Student: The target is the SET domain of histone-lysine N-methyltransferase SETD7 from Halocynthia roretzi: ELVYAAPSKIPNAGEGLYAKCDVDQDTVMAFYNGVRLKQDEVENRDWSQNSNTISLTDDIAIDVPEEYVSTDNYCASLGHKVNHSFDPNCRYDIYQHPRFGFIKCVRTIRGVSEGDELTVHYT

The starting antibody Fv, numbered sequentially along each chain, is: VH: QVELVQSGAEVKKPGESLKISCKGSGYNFNDYLIGWVRQAPGKGLEWMGEILPARSETEYSPSFQGQVTISADKSISTAYLQWSSLKASDTAMYYCARGTKDIPGAQYWGQGTLVTVSS VL: DIALTQPASVSGSPGQSITISCTGTSSDTRYFNFVSWYQQHPGKAPKLMIYEASQRPSGVSNRFSGSKSGNTASLTISGLQAEDEADYYCSSDAGSKGLLVFGGGTKLTVL

This is the structural model for those sequences.
Amino acid sequence: ELVYAAPSKIPNAGEGLYAKCDVDQDTVMAFYNGVRLKQDEVENRDWSQNSNTISLTDDIAIDVPEEYVSTDNYCASLGHKVNHSFDPNCRYDIYQHPRFGFIKCVRTIRGVSEGDELTVHYT
Amino acid sequence: QVELVQSGAEVKKPGESLKISCKGSGYNFNDYLIGWVRQAPGKGLEWMGEILPARSETEYSPSFQGQVTISADKSISTAYLQWSSLKASDTAMYYCARGTKDIPGAQYWGQGTLVTVSS
Amino acid sequence: DIALTQPASVSGSPGQSITISCTGTSSDTRYFNFVSWYQQHPGKAPKLMIYEASQRPSGVSNRFSGSKSGNTASLTISGLQAEDEADYYCSSDAGSKGLLVFGGGTKLTVL
Repeated sequence: ELVYAAPSKIPNAGEGLYAKCDVDQDTVMAFYNGVRLKQDEVENRDWSQNSNTISLTDDIAIDVPEEYVSTDNYCASLGHKVNHSFDPNCRYDIYQHPRFGFIKCVRTIRGVSEGDELTVHYT
Repeated sequence: QVELVQSGAEVKKPGESLKISCKGSGYNFNDYLIGWVRQAPGKGLEWMGEILPARSETEYSPSFQGQVTISADKSISTAYLQWSSLKASDTAMYYCARGTKDIPGAQYWGQGTLVTVSS
Repeated sequence: DIALTQPASVSGSPGQSITISCTGTSSDTRYFNFVSWYQQHPGKAPKLMIYEASQRPSGVSNRFSGSKSGNTASLTISGLQAEDEADYYCSSDAGSKGLLVFGGGTKLTVL
């Protein structure tokens, strides 16, 4: 495991995701995994449920149910803990998992040192 | 349904101030970037800058840095674009737009606010 | 920042296919993994037609397709229809700040 969750160094950002060791560019650091939903289901439900929902394809979304958002309850997939930055060191990307099929991941876009907070540009 | 509703058209004189708004609904407003886009009459689209409302964190395109202020009021799910002193060259249509976190590009757009600045 | 160059106009007849190009000044081909295309009808807000160079949002006709090669992205519209007459913009999340940059736009005329 290449990452850990801890309070973010970004003010008012809650928890963040951190590198456990030095890694090179293009390294998959974490997965964003959860329940798969149809995009129209996401669009038609109470929007308050969509805080941790991201697109996988134009038809399918991945959702982290509210009861699994806390790191106390859900530590198998930490991608939802990554914070936004205008100078990110990571991006969201599609990953073909041999067991789980298509999922989203957090992948480095440059080298990252141990203890660095991982960030993406929310688009 | 995600919806961005902008304030109405404005007719102003050079030197006046202006603050236009973009109210987001149907989503967690704080968690998504909102950007502003200028389109001068008969011209193309220009991305002006964007804000993450949760942290009031802004970034501006270089040609707009220092020219406008982007802000948000989280309590009413509203983003703003404002000028302290309008110029005739600020005459344009202004759009707000929102992404979906991980899809590059702006998927949701407001209806636009026409700003006319003339003496 | 990257500059994106599009032709000022293109035209085609109903039923034909046309391609609109978008060429960047950067040799970093990663920008072209993240090119988006927008359609804008007069008086309307832009509509996202293609993202990540080739992906279509839900509700966009498969007559619209995107591709890239090197520092050039392309939007292809097959089976041209009168309603395709619009302005088309490419964009990229160019460089270190992640902010969008638009091309100058292309006016498509359907004759």

Tutor: Every structure and binding outcome here is a computed estimate, not a measurement.

Student: The first trial changes heavy Leu52 to Tyr and Thr58 to Ser. Leu52 rests against target His84, and Thr58 grazes target Phe86. Would that give me a better binder?

Tutor: Yes, by prediction, so it becomes the working design. Tyr52 reaches target Tyr122 as well as His84, while Ser58 stays peripheral. The larger ring plausibly bridges the two aromatic residues.

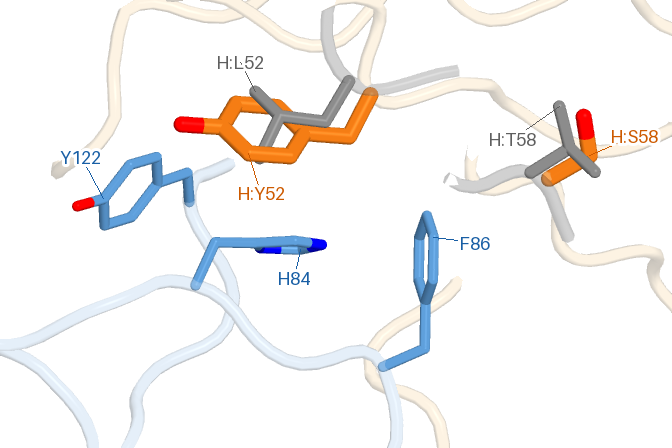
Heavy Leu52 to Tyr and Thr58 to Ser, old side chains gray and new orange, with target His84, Phe86 and Tyr122 blue. In every panel, a dashed line is a polar contact in that particular model; the text goes by what most predictions agree on, which may be fewer bonds.

Student: Are heavy Ala54 to Lys, Glu57 to Leu and Asp102 to Ala favourable? Ala54 has no stable contact, Glu57 touches target Phe86, and Asp102 meets target Ile54, Ser55 and Tyr92 and salt-bridges Lys104.

Tutor: Yes, they are predicted favourable and carry forward. The pose shifts, and Ala102 sits against target Trp47 and Thr53, its backbone hydrogen-bonding to Gln39 and Thr53. The other two gain no partners. A small side chain may let CDR-H3 settle beside target Trp47.

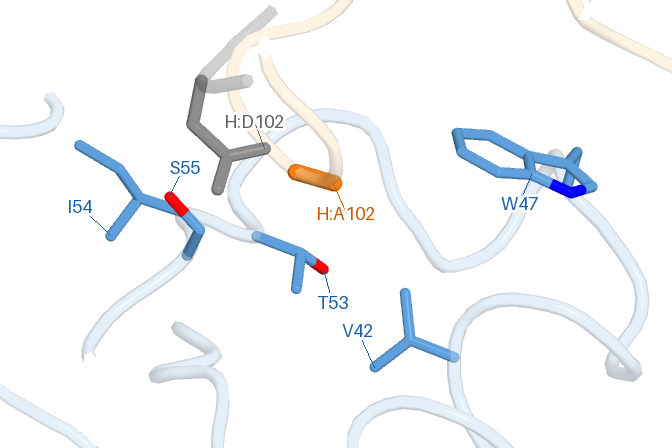
Heavy Asp102 to Ala, overlaid on the new pose, with target Trp47 and Thr53.

Student: Heavy Thr100 touches target Trp47 and Thr123, heavy Lys101 pairs backbones with target Ser55, and light Phe34 grazes target Tyr92. Would Thr100 to Gly, Lys101 to Pro and Phe34 to Tyr bind less well?

Tutor: Yes, far less well in the model. Tyr34 gains a hydrogen bond to target Tyr92, but Gly100 and Pro101 largely disengage. Proline lacks a backbone NH and glycine adds flexibility, which could undo the pairing.

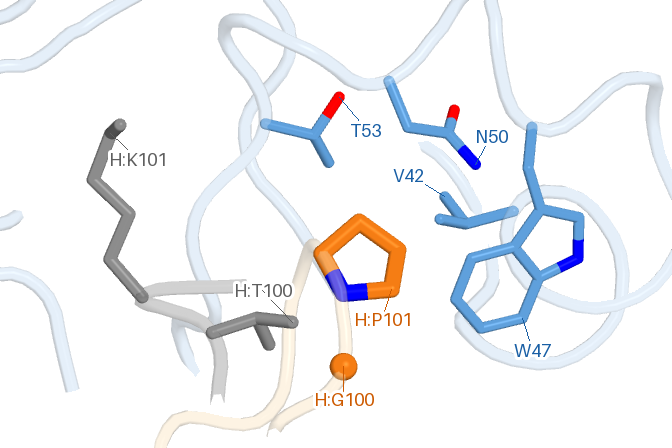
Heavy Lys101 to Pro and Thr100 to Gly, overlaid on the new pose, with target Trp47 and Thr53.

Student: Heavy Leu57 touches target Phe86, and light Arg30 salt-bridges target Asp26. Is binding tighter or looser with Leu57 to Tyr and Arg30 to Tyr?

Tutor: Much looser, by prediction. Tyr57 keeps its partner and Tyr30 hydrogen-bonds to target Arg91, but the salt bridge goes, as does heavy Thr100's backbone bond to target Thr123. Either loss may contribute.

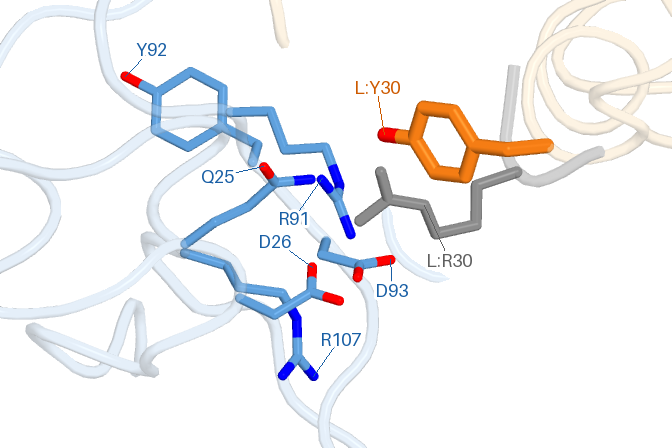
Light Arg30 to Tyr, with target Asp26 and Arg91.

Student: Heavy Lys54 has no lasting contact, while heavy Thr100 touches target Trp47 and pairs backbones with Thr123. Are Lys54 to Ala and Thr100 to Ser a downgrade?

Tutor: No, a predicted upgrade, and both join the working design. Neither position changes partners, so the contacts don't explain the gain.

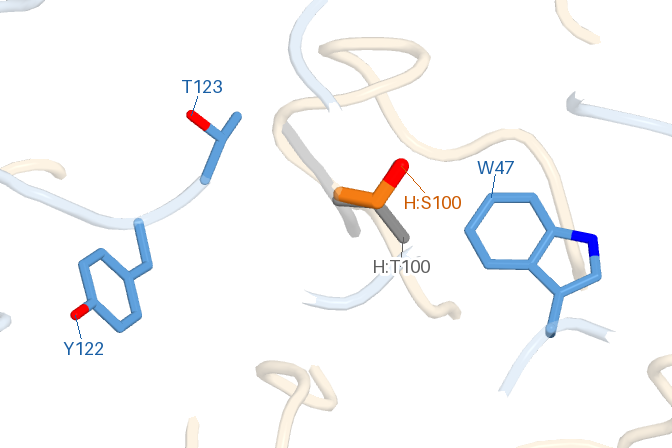
Heavy Thr100 to Ser, with target Trp47, Tyr122 and Thr123.

Student: Would heavy Leu57 to Glu and light Gln55 to Lys make a better binder? The old residues touch target Phe86 and Thr57, respectively.

Tutor: No, the prediction is about equal, so the working design stays. Glu57 keeps its partner. Lys55 hydrogen-bonds to target Leu56 but approaches target Lys104, where repulsion may cancel the benefit.

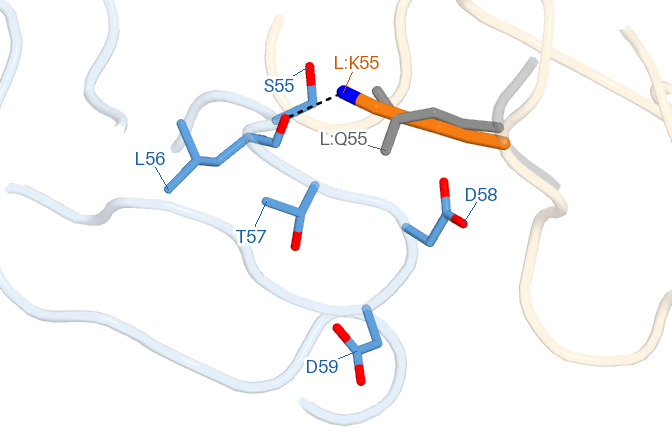
Light Gln55 to Lys, with target Leu56, Thr57 and Asp58.

Student: Are heavy Asn28 to Thr, Tyr32 to Asp and Ala102 to Tyr favourable? Asn28 touches target Ser48, and the other two lie against target Trp47.

Tutor: No, they are predicted unfavourable. Tyr102 makes broad contact, hydrogen-bonding to target Gln39 and Glu43, but Thr28 only grazes the surface and Asp32 disengages. Losing the ring against target Trp47 may outweigh the gains.

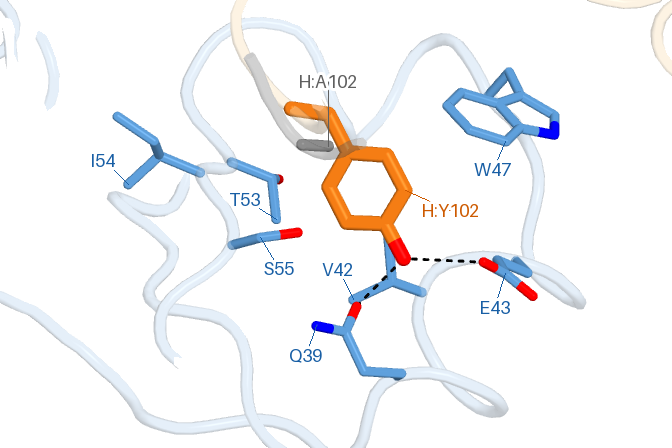
Heavy Ala102 to Tyr, with target Gln39, Glu43 and Trp47.

Student: Heavy Glu59 touches target Phe86, heavy Ser100 meets target Trp47 and Thr123, and light Gly98's backbone bonds to target His121. Would Glu59 to Tyr, Ser100 to Tyr and Gly98 to Ile weaken binding?

Tutor: Yes, predicted binding falls sharply. No reliable arrangement emerges, so crowding by the larger side chains is only a guess.

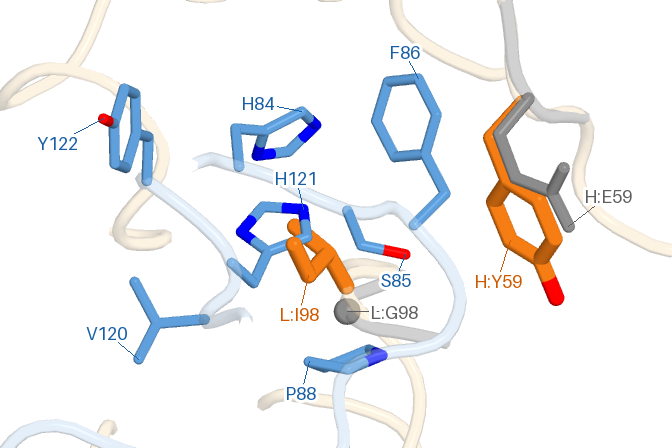
Light Gly98 to Ile and heavy Glu59 to Tyr, overlaid on the earlier pose, with target Phe86 and His121.

Student: Do heavy Glu59 to Phe and light Arg30 to Trp tighten or loosen binding? Glu59 touches target Phe86, and Arg30 pairs with target Asp26 beside the positive Arg91.

Tutor: Neither; modelled binding is similar, and they aren't kept. Phe59 retains its partner, and Trp30 lies against target Arg91 and Ile109. Added packing and less repulsion may offset the lost salt bridge.

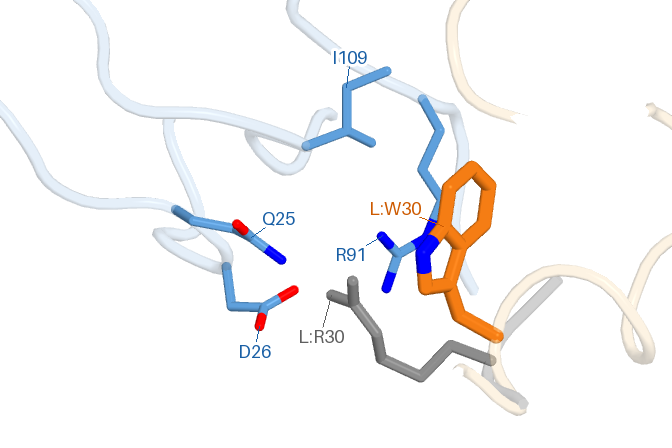
Light Arg30 to Trp, with target Asp26, Arg91 and Ile109.

Student: Heavy Ala102 nestles against target Trp47 and Thr53, and heavy Gln107 hydrogen-bonds to target Glu43. Should Ala102 to Tyr with Gln107 to Gly count as a downgrade?

Tutor: Yes, a large predicted one. Gly107 loses contact and the pose shifts, putting Tyr102 against target Ile54, Tyr92 and Tyr122. Contacts lost around target Trp47 are a likely cost.

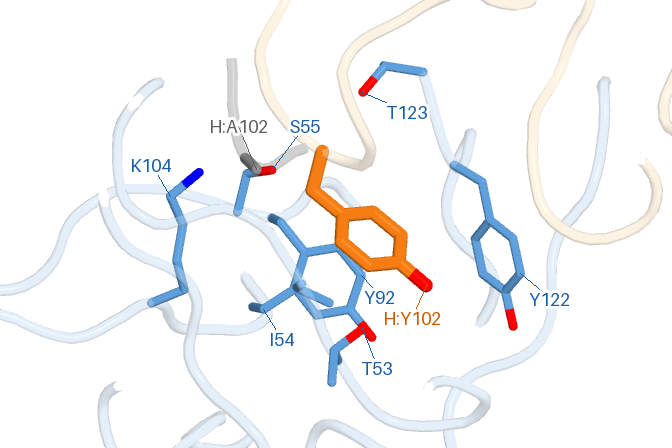
Heavy Ala102 to Tyr, overlaid on the new pose, with target Ile54, Tyr92 and Tyr122.

Student: Heavy Asn28 touches target Ser48, heavy Tyr52 spans target His84 and Tyr122, and light Tyr31 grazes target Ile109. Would Asn28 to Ser, Tyr52 to Thr and Tyr31 to Leu give me a better binder?

Tutor: No, a worse one is expected. Ser28 and Leu31 make only glancing contact. Thr52 touches target His84 and Phe86 but misses Tyr122, which may explain the decline.

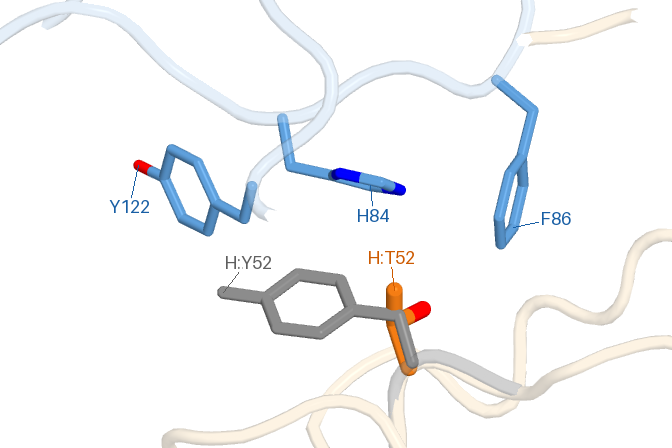
Heavy Tyr52 to Thr, with target His84, Phe86 and Tyr122.

Student: Is heavy Tyr52 to Thr favourable alongside light Lys97 to Tyr? Lys97 skims target Phe86, Asp87, Pro88 and His121.

Tutor: No, the pair is predicted strongly unfavourable. Tyr97 stays peripheral, Thr52 again misses target Tyr122, and heavy Leu33 loses target Phe86 and Thr123. That suggests the ring at heavy 52 matters, though neither trial isolates it.

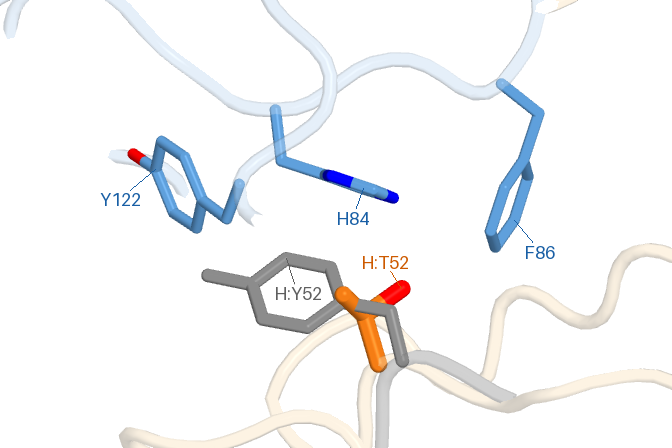
Heavy Tyr52 to Thr, beside target His84, Phe86 and Tyr122.

Student: Heavy Ala102 and light Gly98 make backbone bonds to target Thr53 and His121, respectively. Would Ala102 to Phe with Gly98 to Tyr bind less well?

Tutor: Yes, much less well by prediction. Tyr98 rests on target Pro88 and His121, and Phe102 on target Ile54 and Tyr92. The pose shifts and sheds contacts around target Trp47, perhaps to accommodate the bulk.

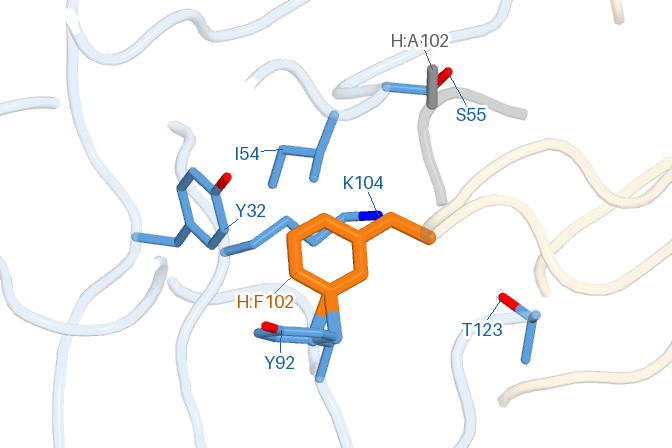
Heavy Ala102 to Phe, overlaid on the new pose, with target Ile54, Tyr92 and Lys104.

Student: Is binding tighter or looser with heavy Tyr52 to Phe, heavy Ser100 to Thr and light Glu52 to Leu? Tyr52 spans target His84 and Tyr122, Ser100 touches target Trp47, and Glu52 bonds to target Ser55 and Lys104.

Tutor: Looser in the model, with a shifted pose. Phe52 keeps both partners, Thr100 trades target Trp47 for Ser55, and light Leu52 only brushes target Ile94. Losing the glutamate's hydrogen bond and salt bridge is a plausible cause.

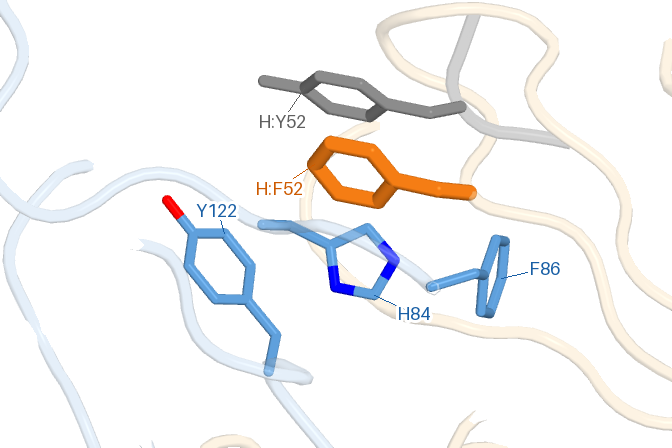
Heavy Tyr52 to Phe, with target His84, Phe86 and Tyr122.

Student: Are heavy Tyr32 to Ser and Leu57 to Trp a downgrade? The old residues contact target Trp47 and Phe86, respectively.

Tutor: Yes, a predicted downgrade. Trp57 adds target Ile10 and His84, but Ser32 loses contact, and heavy Arg55 loses its bond to target His84. Those losses probably outweigh the extra packing.

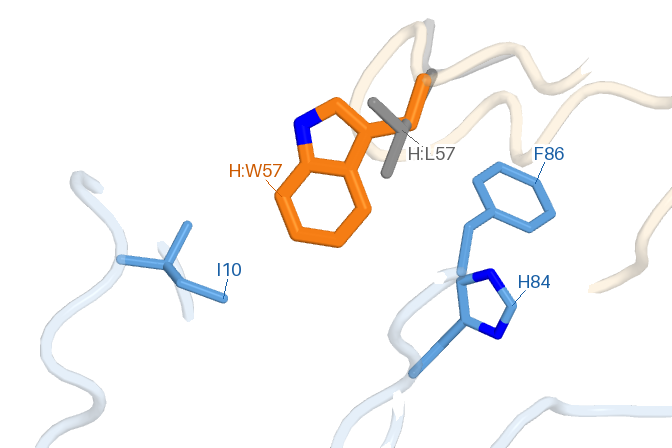
Heavy Leu57 to Trp, with target Ile10, His84 and Phe86.

Student: Which design is best overall?

Tutor: The working design from the fifth trial, carrying heavy Tyr52, Leu57, Ser58, Ser100 and Ala102. It is predicted to bind far better than the start, with moderate confidence in the interface: VH: QVELVQSGAEVKKPGESLKISCKGSGYNFNDYLIGWVRQAPGKGLEWMGEIYPARSLSEYSPSFQGQVTISADKSISTAYLQWSSLKASDTAMYYCARGSKAIPGAQYWGQGTLVTVSS VL: DIALTQPASVSGSPGQSITISCTGTSSDTRYFNFVSWYQQHPGKAPKLMIYEASQRPSGVSNRFSGSKSGNTASLTISGLQAEDEADYYCSSDAGSKGLLVFGGGTKLTVL

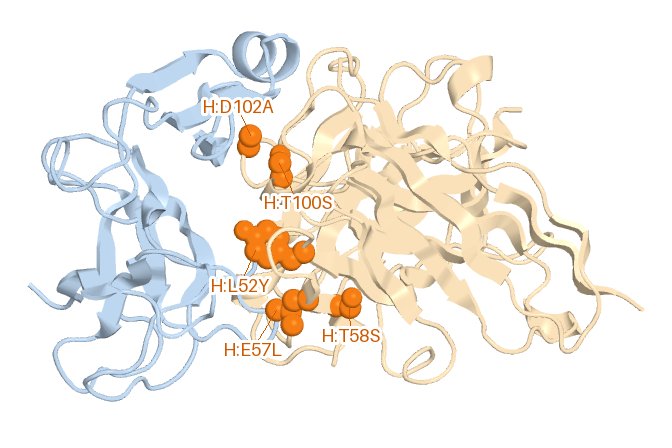
The final complex, target pale blue and binder pale orange, with side chains differing from the start as orange spheres.

Student: What does this target want from a binder?

Tutor: The changes come in groups, so individual roles are inferred. The predictions favour aromatic rings at heavy 52, spanning target His84 and Tyr122, and at heavy 32, against target Trp47. They favour small residues flanking heavy Lys101, with Ser100, Lys101 and Ala102 pairing backbones with target Thr123, Ser55 and Thr53, and an acidic light 52 facing target Lys104. Heavy 57 appears to accept Leu or Glu.

They disfavour combinations that put glycine and proline into that CDR-H3 stretch, add bulk at heavy 102 or light 98, or give up contacts around target Trp47.